The target is a blue (type 1) copper domain protein from Conexibacter. Its site is a stretch of beta strand with flanking loops, offering exposed backbone, aromatic side chains and several arginines.

Target sequence: MRRRVTCLALLSTGAAALLPAVTGAAGSSGSPAAHAAATRTVVLRDIAFNPSRVTIHRGDRVTWQWRDGRTRHNVTSRSFRSASTRSSGSYSVTFGRPGTFAYHCTLHPGMTGSVVVRR

Starting binder, a nanobody of 122 residues: EVQLQASGGGLVQAGGSLRLSCAASGSSFRVIDWAWYRQSPGKERELVAKSTSRGTSYADSVKGRFTISNDAAKNTVDLQMNSLKPEDTAVYYCNADVEYYRGGFGIKDDVWGQGTQVTVSS

Computed backbone of the complex, before any changes:
């Protein structure tokens, strides 16, 4: 928790955000093949995976983050599963094969999601 | 999957020493970080010691008395506990953050061992 530096707000009005919306034209500029691996986040909140469906490329990572208070969840698929059912922390999977990978929480019927992995 | 097995607990007199050990087993995995936790009856589980690539850290109540160390070749972590006090009595659990690969998936997750009882008598 230290090390940071102050990000002094640049006062003034406008406030803006300096949230780095990566407005860069990543990938969308028609770049060729050399694509850096990306990470997408799925938040467990309100007894749901948010977003419930993500689309990524082969080699990308999905990170699940528990943000549902004291309610316990897991991430369970035929191909991967979190080691425990818990209420905090994170779990990550890097997907090396194309396909559609459905998953769910075993404690809550209807709490489902999927990862679609393109080439 | 990766499994952790802790051992080395027992009964010891105050002022004595004990060494706990924990081994990780499985196929195609690496341990990223190790930790020891403990839990006394009626209390929440608390972090005792942690070993990461950046070094080690300890709960204030055990600093100077406990030492965490690991052996990457054997996938083990130890907790050397010296100058034990009755308040160190607890079930001790090892914990590891692991990375492993299976069927085209790279996975990072936390795993826990079963506890080992440490009892320090007056």
């Amino acid at each position: 928790m230290r090390r940071r530096v102050t990000c002094l707000a640049l006062l003034s009005t406008g406030a803006a955000a300096l949230l780095p919306a990566v407005t860069g034209a990543a990938g969308s500029s028609g770049s060729p093949a050399a694509h850096a691996a990306a990470t997408r986040t799925v938040v467990l909140r309100d007894i749901a995976f948010n977003p419930s469906r993500v689309t990524i490329h082969r080699g990308d990572r999905v990170t699940w983050q528990w943000r549902d208070g004291r309610t316990r969840h897991n991430v369970t698929s035929r191909s991967f599963r979190s080691a425990s059912t818990r209420s905090s922390g994170s779990y990550s999977v890097t997907f090396g094969r194309p396909g559609t990978f459905a998953y769910h929480c075993t404690l809550h019927p209807g709490m489902t999601g999927s990862v679609v992995v393109r080439r | 999957e990766v499994q952790l097995q802790a051992s080395g607990g027992g009964l010891v007199q105050a002022g004595g020493s004990l060494r706990l050990s924990c081994a990780a087993s499985g196929s195609s995995f690496r341990v990223i970080d190790w930790a020891w936790y403990r839990q006394s009856p009626g209390k929440e589980r608390e972090l005792v010691a942690k070993s990461t690539s950046r070094g080690t850290s300890y709960a204030d109540s055990v600093k100077g008395r406990f030492t965490i160390s690991n052996d990457a070749a054997k996938n083990t972590v130890d907790l050397q506990m010296n100058s034990l006090k009755p308040e160190d009595t607890a079930v001790y659990y090892c914990n590891a953050d692991v990375e492993y690969y299976r069927g085209g998936f790279g996975i990072k997750d936390d795993v826990w061992g079963q506890g080992t009882q440490v009892t320090v008598s007056s």

Numbering runs sequentially along each chain, with no antibody scheme. Nothing here rests on measurement: every structure and every effect on binding is predicted.

In the starting model, the binder's CDR3 loop lies alongside the target strand. Its Gly104, Gly106 and Lys108 form backbone hydrogen bonds with target Gly96, Thr94 and Ser92, respectively. Between them, binder Phe105 rests against target Ser79, Phe80, Val93, Phe95 and Phe101, and binder Ile107 against target Tyr91. Binder Asp109 also touches that tyrosine, forms a salt bridge with target Arg86 and hydrogen-bonds to the backbone of target Ala83. Each trial is built on and compared with the current lead, initially this design.

Problem 1. Is Asp110Ser good or bad for binding?

Solution. Good, by prediction, and the variant becomes the current lead. Both aspartate and serine at this CDR3 position only graze target Ala83 and Arg86, so the contacts do not explain the gain.

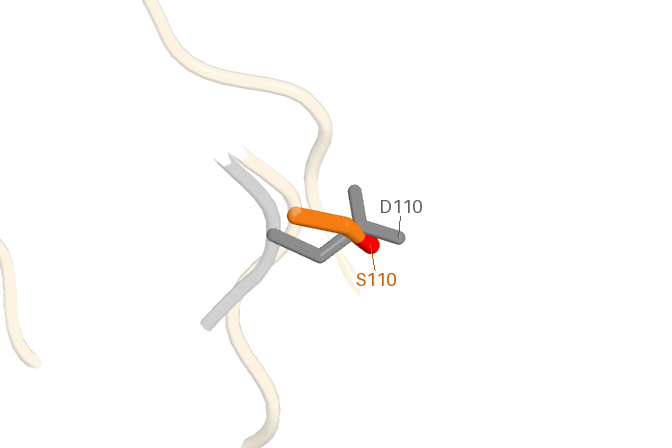
Asp110Ser, with the old side chain in gray and the new in orange; target residues, blue in other close-ups, are too distant to be drawn. Throughout, dashed lines are the polar contacts of just the one model drawn; only those that persist from model to model count as bonds in the text.

Problem 2. What effect does Lys108Arg have on the binder's affinity for the target?

Solution. No discernible effect is predicted, and lysine stays. The backbone bond to target Ser92 persists. Lysine's positive charge lies close to target Arg61, an encounter the new arginine avoids without evident benefit.

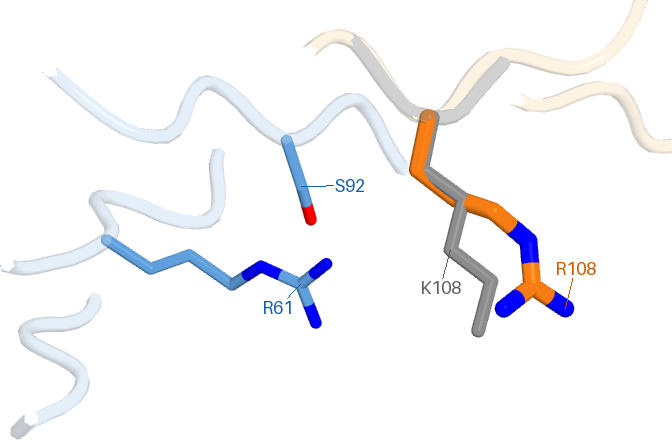
Lys108Arg beside target Arg61 and Ser92.

Problem 3. Do Gly104Phe and Asp109Ser together strengthen or weaken the complex?

Solution. They weaken the modelled complex greatly, and neither is kept. The variant cannot be placed reliably, so its contacts are unknown. Serine lacks the charge that pairs with target Arg86, and phenylalanine adds bulk beside target Gly96; either change could be responsible.

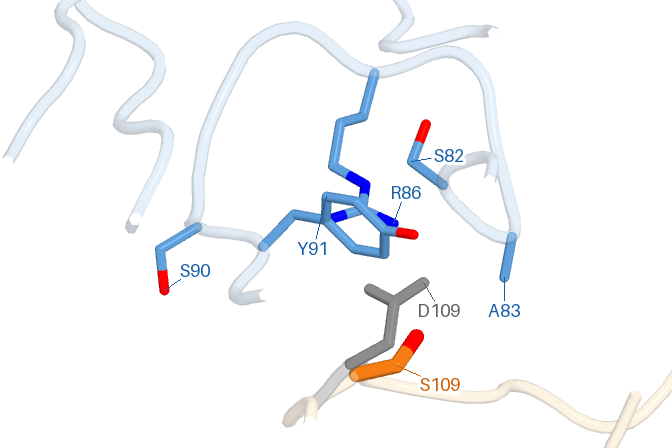
Asp109Ser, overlaid on the lead's pose, with target Ala83, Arg86 and Tyr91.

Problem 4. How would binding shift if the binder took on Gly106Arg and Asp109Asn?

Solution. It is predicted to weaken sharply, so the current lead stands. No dependable bound arrangement emerges. Asparagine has roughly aspartate's shape but cannot form the salt bridge to target Arg86, while arginine adds a long side chain opposite target Thr94. This trial alone cannot separate the two.

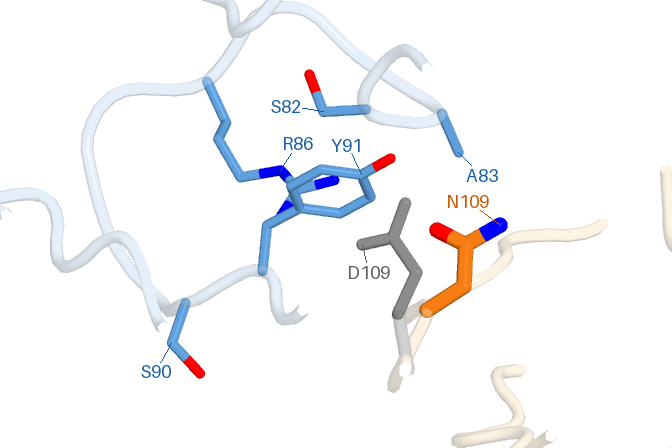
Asp109Asn, superimposed on the lead's pose, near target Ala83, Arg86 and Tyr91.

Problem 5. What happens to binding when the binder carries Lys108Tyr?

Solution. Predicted binding deteriorates, and the mutation is dropped. Tyrosine keeps the backbone bond to target Ser92 and removes the like charge near target Arg61, which sounds helpful. The contacts leave the loss unexplained; perhaps a flexible, charged side chain suits this position better than a ring.

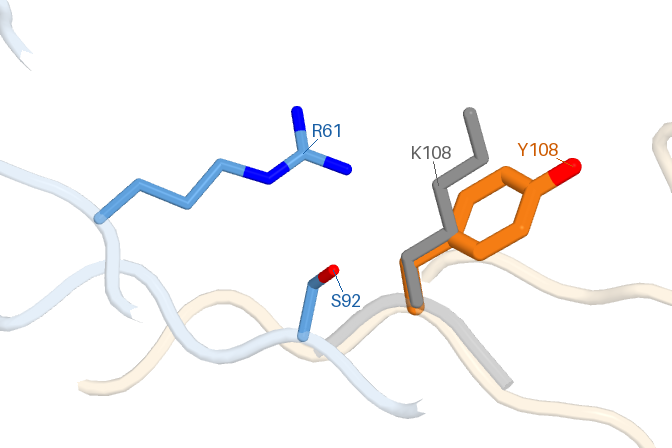
Lys108Tyr with target Arg61 and Ser92.

Problem 6. Is binding increased, decreased or unchanged by Gly106Arg?

Solution. Increased in the model, and this becomes the current lead. Arginine retains the backbone bond to target Thr94 and also lies against that residue, despite bringing a like charge near target Arg61. Binder Ile107 gains contact with target Val93, while binder Phe105 loses target Phe80.

The benefit plausibly comes from added packing and from arginine's greater preference for strand geometry than glycine's. Since this mutation helps alone, Asp109Asn is the likely cause of the loss in trial 4.

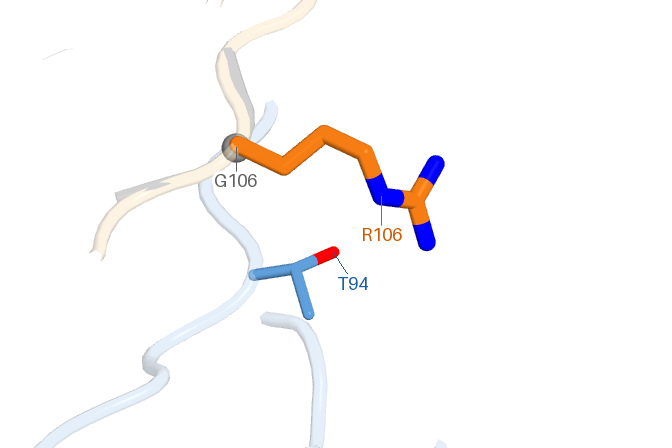
Gly106Arg next to target Thr94.

Problem 7. Are Ser28Arg and Gly104Ser together good or bad for binding?

Solution. Good, the prediction says, and both enter the current lead. Position 28, in CDR1, has no lasting target contact before or after. Binder Ser104 keeps the backbone bond to target Gly96 and adds packing against Gly96 and Arg97, while binder Arg102 settles against target Ser79. This makes Ser104 the likelier contributor, though neither mutation is tested alone.

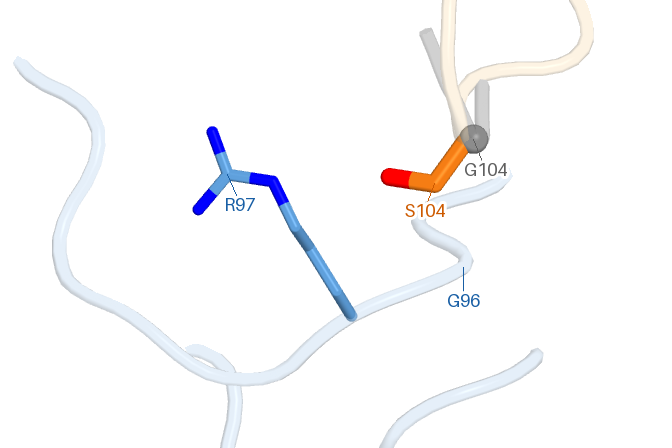
Gly104Ser with target Gly96 and Arg97.

Problem 8. What effect do Tyr100Phe and Arg102Thr have on affinity?

Solution. Computed affinity is about the same, and neither is adopted. Binder Tyr100 only brushes target Arg81, and phenylalanine makes no steady contact. Threonine at 102 gives up arginine's hydrogen bonds to the backbone of target Arg78 and Ser79, and scarcely reaches Ser79. Those bonds may be worth little, unless the two mutations offset each other.

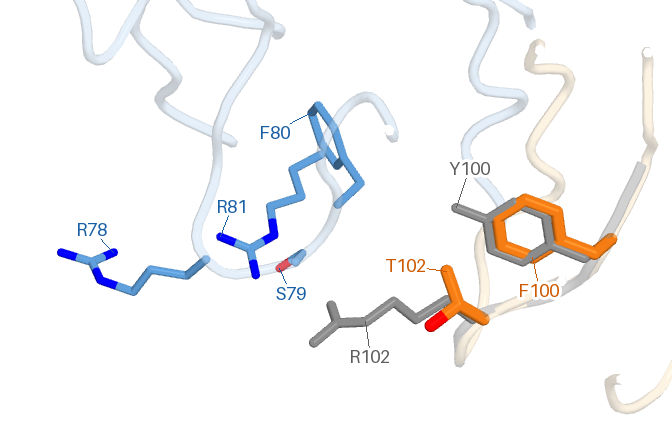
Tyr100Phe and Arg102Thr by target Arg78, Ser79, Phe80 and Arg81.

Problem 9. Does Val111Leu strengthen or weaken the complex?

Solution. It does neither in the model, so valine remains. Either side chain makes only glancing contact with target Ala83, suggesting a peripheral position. Binder Arg102 loses its packing against target Ser79 at no apparent cost.

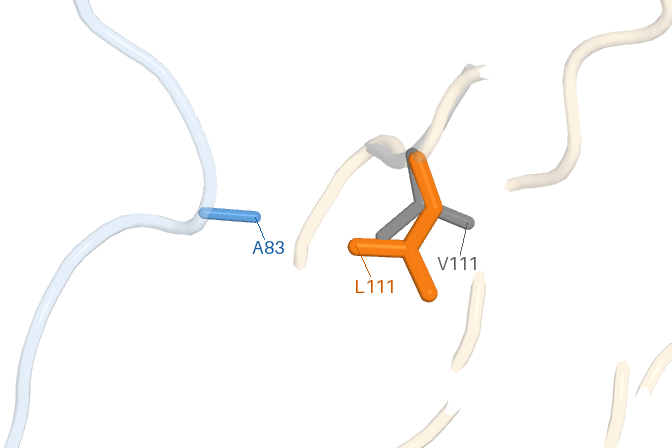
Val111Leu near target Ala83.

Problem 10. How would binding shift if the binder took on Lys108Leu?

Solution. It would be expected to weaken greatly, and lysine is retained. The backbone bond to target Ser92 survives, but binder Asp109 loses its hydrogen bond to target Ala83. Binder Arg102 stops resting on target Ser79 and approaches the like charge of Arg81. New packing, of binder Tyr100 against target Arg81 and binder Phe105 against target Phe80, evidently fails to compensate. The side chain at 108 may influence how the whole loop sits.

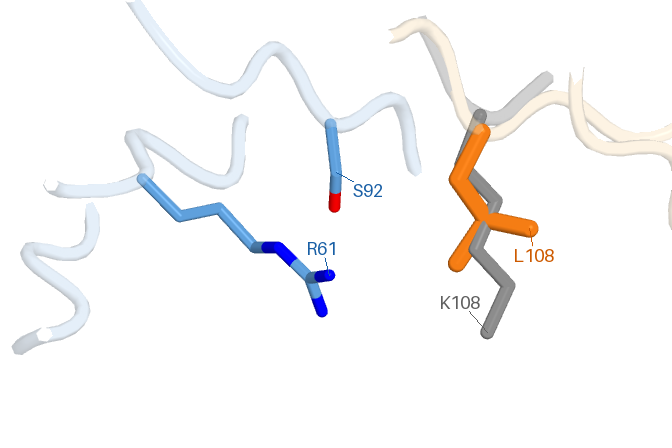
Lys108Leu alongside target Arg61 and Ser92.

Problem 11. What happens to binding when the binder carries Ser104Leu and Ile107Met?

Solution. Modelled binding deteriorates severely, and both are discarded. Leucine preserves serine's contacts with target Gly96 and Arg97; methionine preserves isoleucine's with target Tyr91 and Val93 and also reaches Arg81. The binder shifts on the target, however. Beta-branched isoleucine may support the strand better than flexible methionine, but the loss cannot be assigned to either mutation.

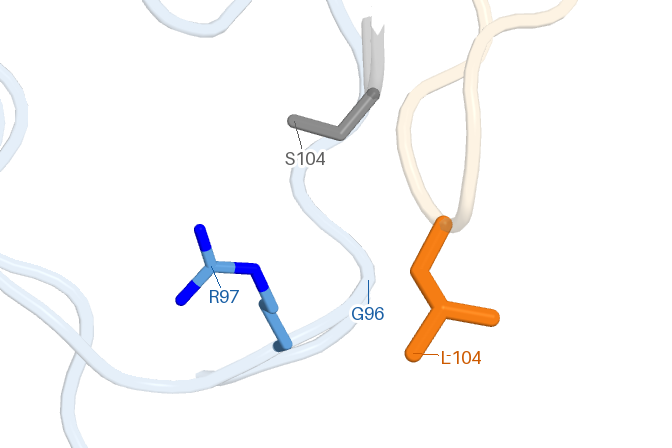
Ser104Leu with target Gly96 and Arg97, the earlier binder overlaid on the variant's pose.

Problem 12. Is binding increased, decreased or unchanged by Arg102Phe?

Solution. Decreased, by prediction, so arginine stays. The ring trades hydrogen bonds to the backbone of target Arg78 and Ser79 for packing against target Phe80 and Arg81. Binder Phe105 and Ile107 also gain contact with those last two, respectively, while binder Asp109 loses its bond to target Ala83. Because trial 8 gives up arginine's bonds without clear cost, this rearrangement is the likelier explanation.

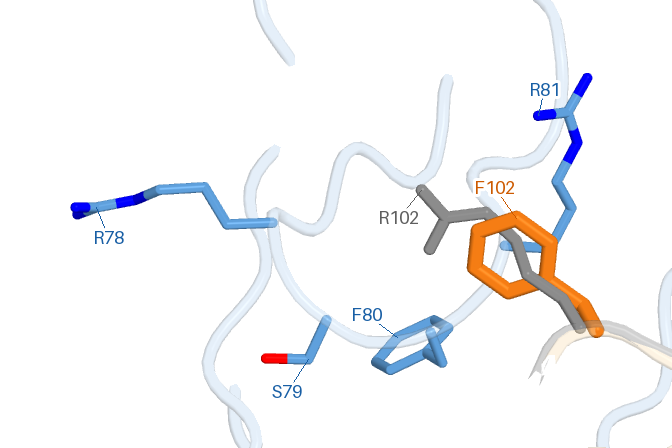
Arg102Phe beside target Arg78, Ser79, Phe80 and Arg81.

Problem 13. Is Asp109Tyr good or bad for binding?

Solution. Very bad in the prediction, and the current lead is unchanged. The variant finds no convincing placement. A bulky neutral ring cannot replace the salt bridge to target Arg86 and may not fit where aspartate meets target Ala83 and Tyr91. Here a single mutation shows the sensitivity that trials 3 and 4 suggest.

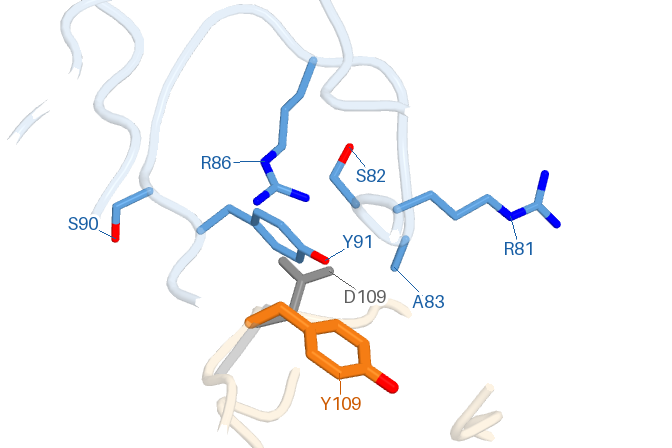
Asp109Tyr, laid over the lead's pose, among target Ala83, Arg86 and Tyr91.

Problem 14. What effect does Ser104Arg have on affinity?

Solution. None is discernible in the computed affinity, and serine stays. Arginine keeps the contacts with target Gly96 and Arg97 and adds a hydrogen bond to the Gly96 backbone. Meanwhile binder Arg102 comes near the like charge of target Arg81. These effects may cancel, or both may be small.

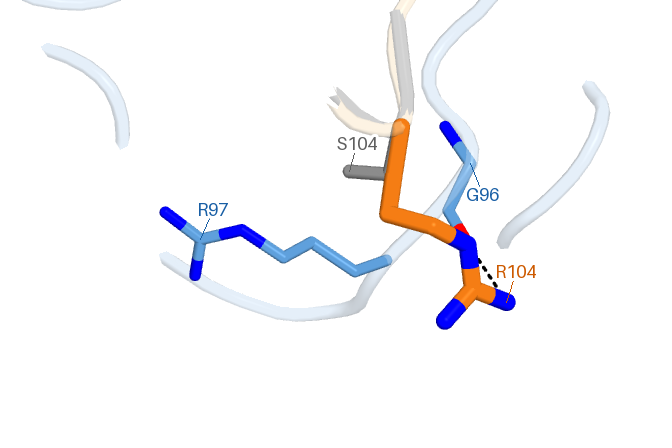
Ser104Arg with target Gly96 and Arg97.

Problem 15. Does Phe105Thr strengthen or weaken the complex?

Solution. It weakens the predicted complex greatly and is not kept. Phenylalanine nestles among target Ser79, Val93, Phe95 and Phe101; with threonine, the binder's position becomes uncertain. A small polar side chain presumably cannot cover this largely hydrophobic patch.

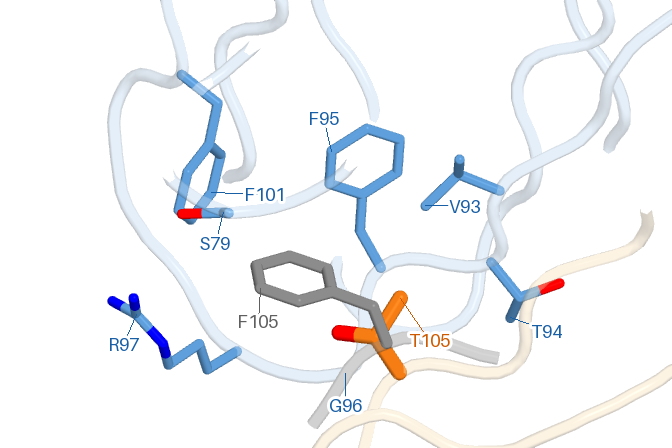
Phe105Thr, overlaid on the lead's pose, with target Ser79, Val93, Phe95 and Phe101.

Problem 16. How would binding shift if the binder took on Ser104Pro?

Solution. It is expected to stay about level, and serine remains. Proline maintains the packing against target Gly96 and Arg97, although binder Arg102 no longer leans on target Ser79. The backbone bond to Gly96 also persists. Since proline has no amide hydrogen to donate, we can infer that it uses its carbonyl oxygen.

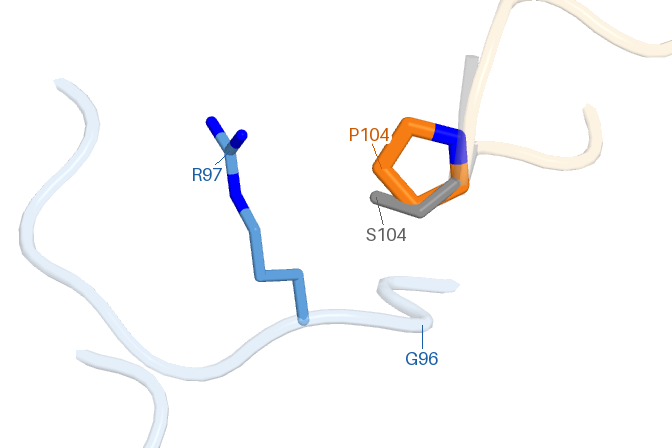
Ser104Pro next to target Gly96 and Arg97.

Problem 17. What happens to binding when the binder carries Ser104Gln and Phe105Tyr?

Solution. Predicted binding deteriorates, and neither is carried forward. Glutamine adds hydrogen bonds to the backbone of target Gly96 and Arg97, and its packing moves from Gly96 to target Phe101. Tyrosine hydrogen-bonds to target Ser79 and gains target Phe80 but loses Phe101. Its hydroxyl may draw the ring from its hydrophobic seat, though glutamine could share the blame. More hydrogen bonds need not mean a better interface.

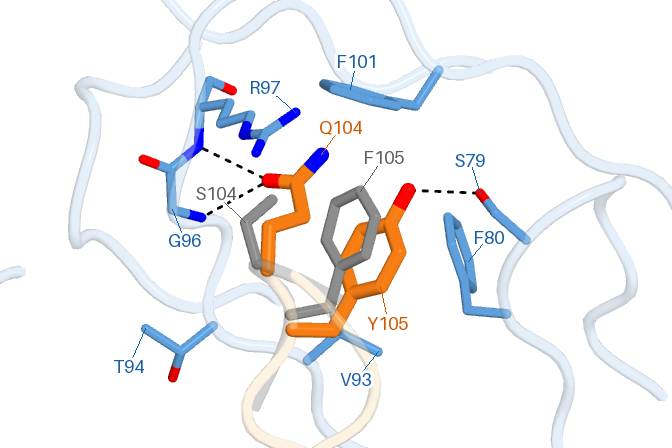
Ser104Gln and Phe105Tyr with target Ser79, Phe80, Gly96, Arg97 and Phe101.

The best design overall comes from trial 7. It carries Ser28Arg, Gly104Ser, Gly106Arg and Asp110Ser, has a confidently modelled interface, and is predicted to bind far better than the start.

Final sequence: EVQLQASGGGLVQAGGSLRLSCAASGSRFRVIDWAWYRQSPGKERELVAKSTSRGTSYADSVKGRFTISNDAAKNTVDLQMNSLKPEDTAVYYCNADVEYYRGSFRIKDSVWGQGTQVTVSS

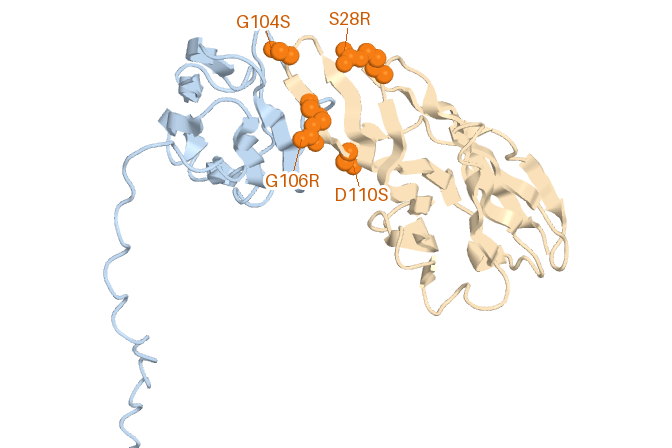
The final complex, with the target in pale blue, the binder in pale orange and side chains that differ from the start as orange spheres.

What, then, does this target want from a binder? The predictions favor a CDR3 strand whose positions 104, 106 and 108 pair with the backbone of target Gly96, Thr94 and Ser92. Two binder side chains appear to anchor it: Phe105, a hydrophobic ring against target Val93, Phe95 and Phe101, and Asp109, a short acid facing target Arg86 and the Ala83 backbone.

Between these anchors, the predictions favor arginine over glycine at 106, and lysine or arginine at 108. Isoleucine at 107, against target Tyr91 and Val93, seems worth keeping, although its only replacement comes paired with another mutation. Position 104 accepts serine, arginine or proline about equally, and serine is preferred to aspartate at 110 for reasons the contacts do not reveal.

The predictions argue against replacing binder Asp109, shrinking Phe105 to threonine, putting leucine or tyrosine at 108, or putting phenylalanine at 102. They also disfavor Leu104 with Met107, and Gln104 with Tyr105, even though both pairs make new contacts.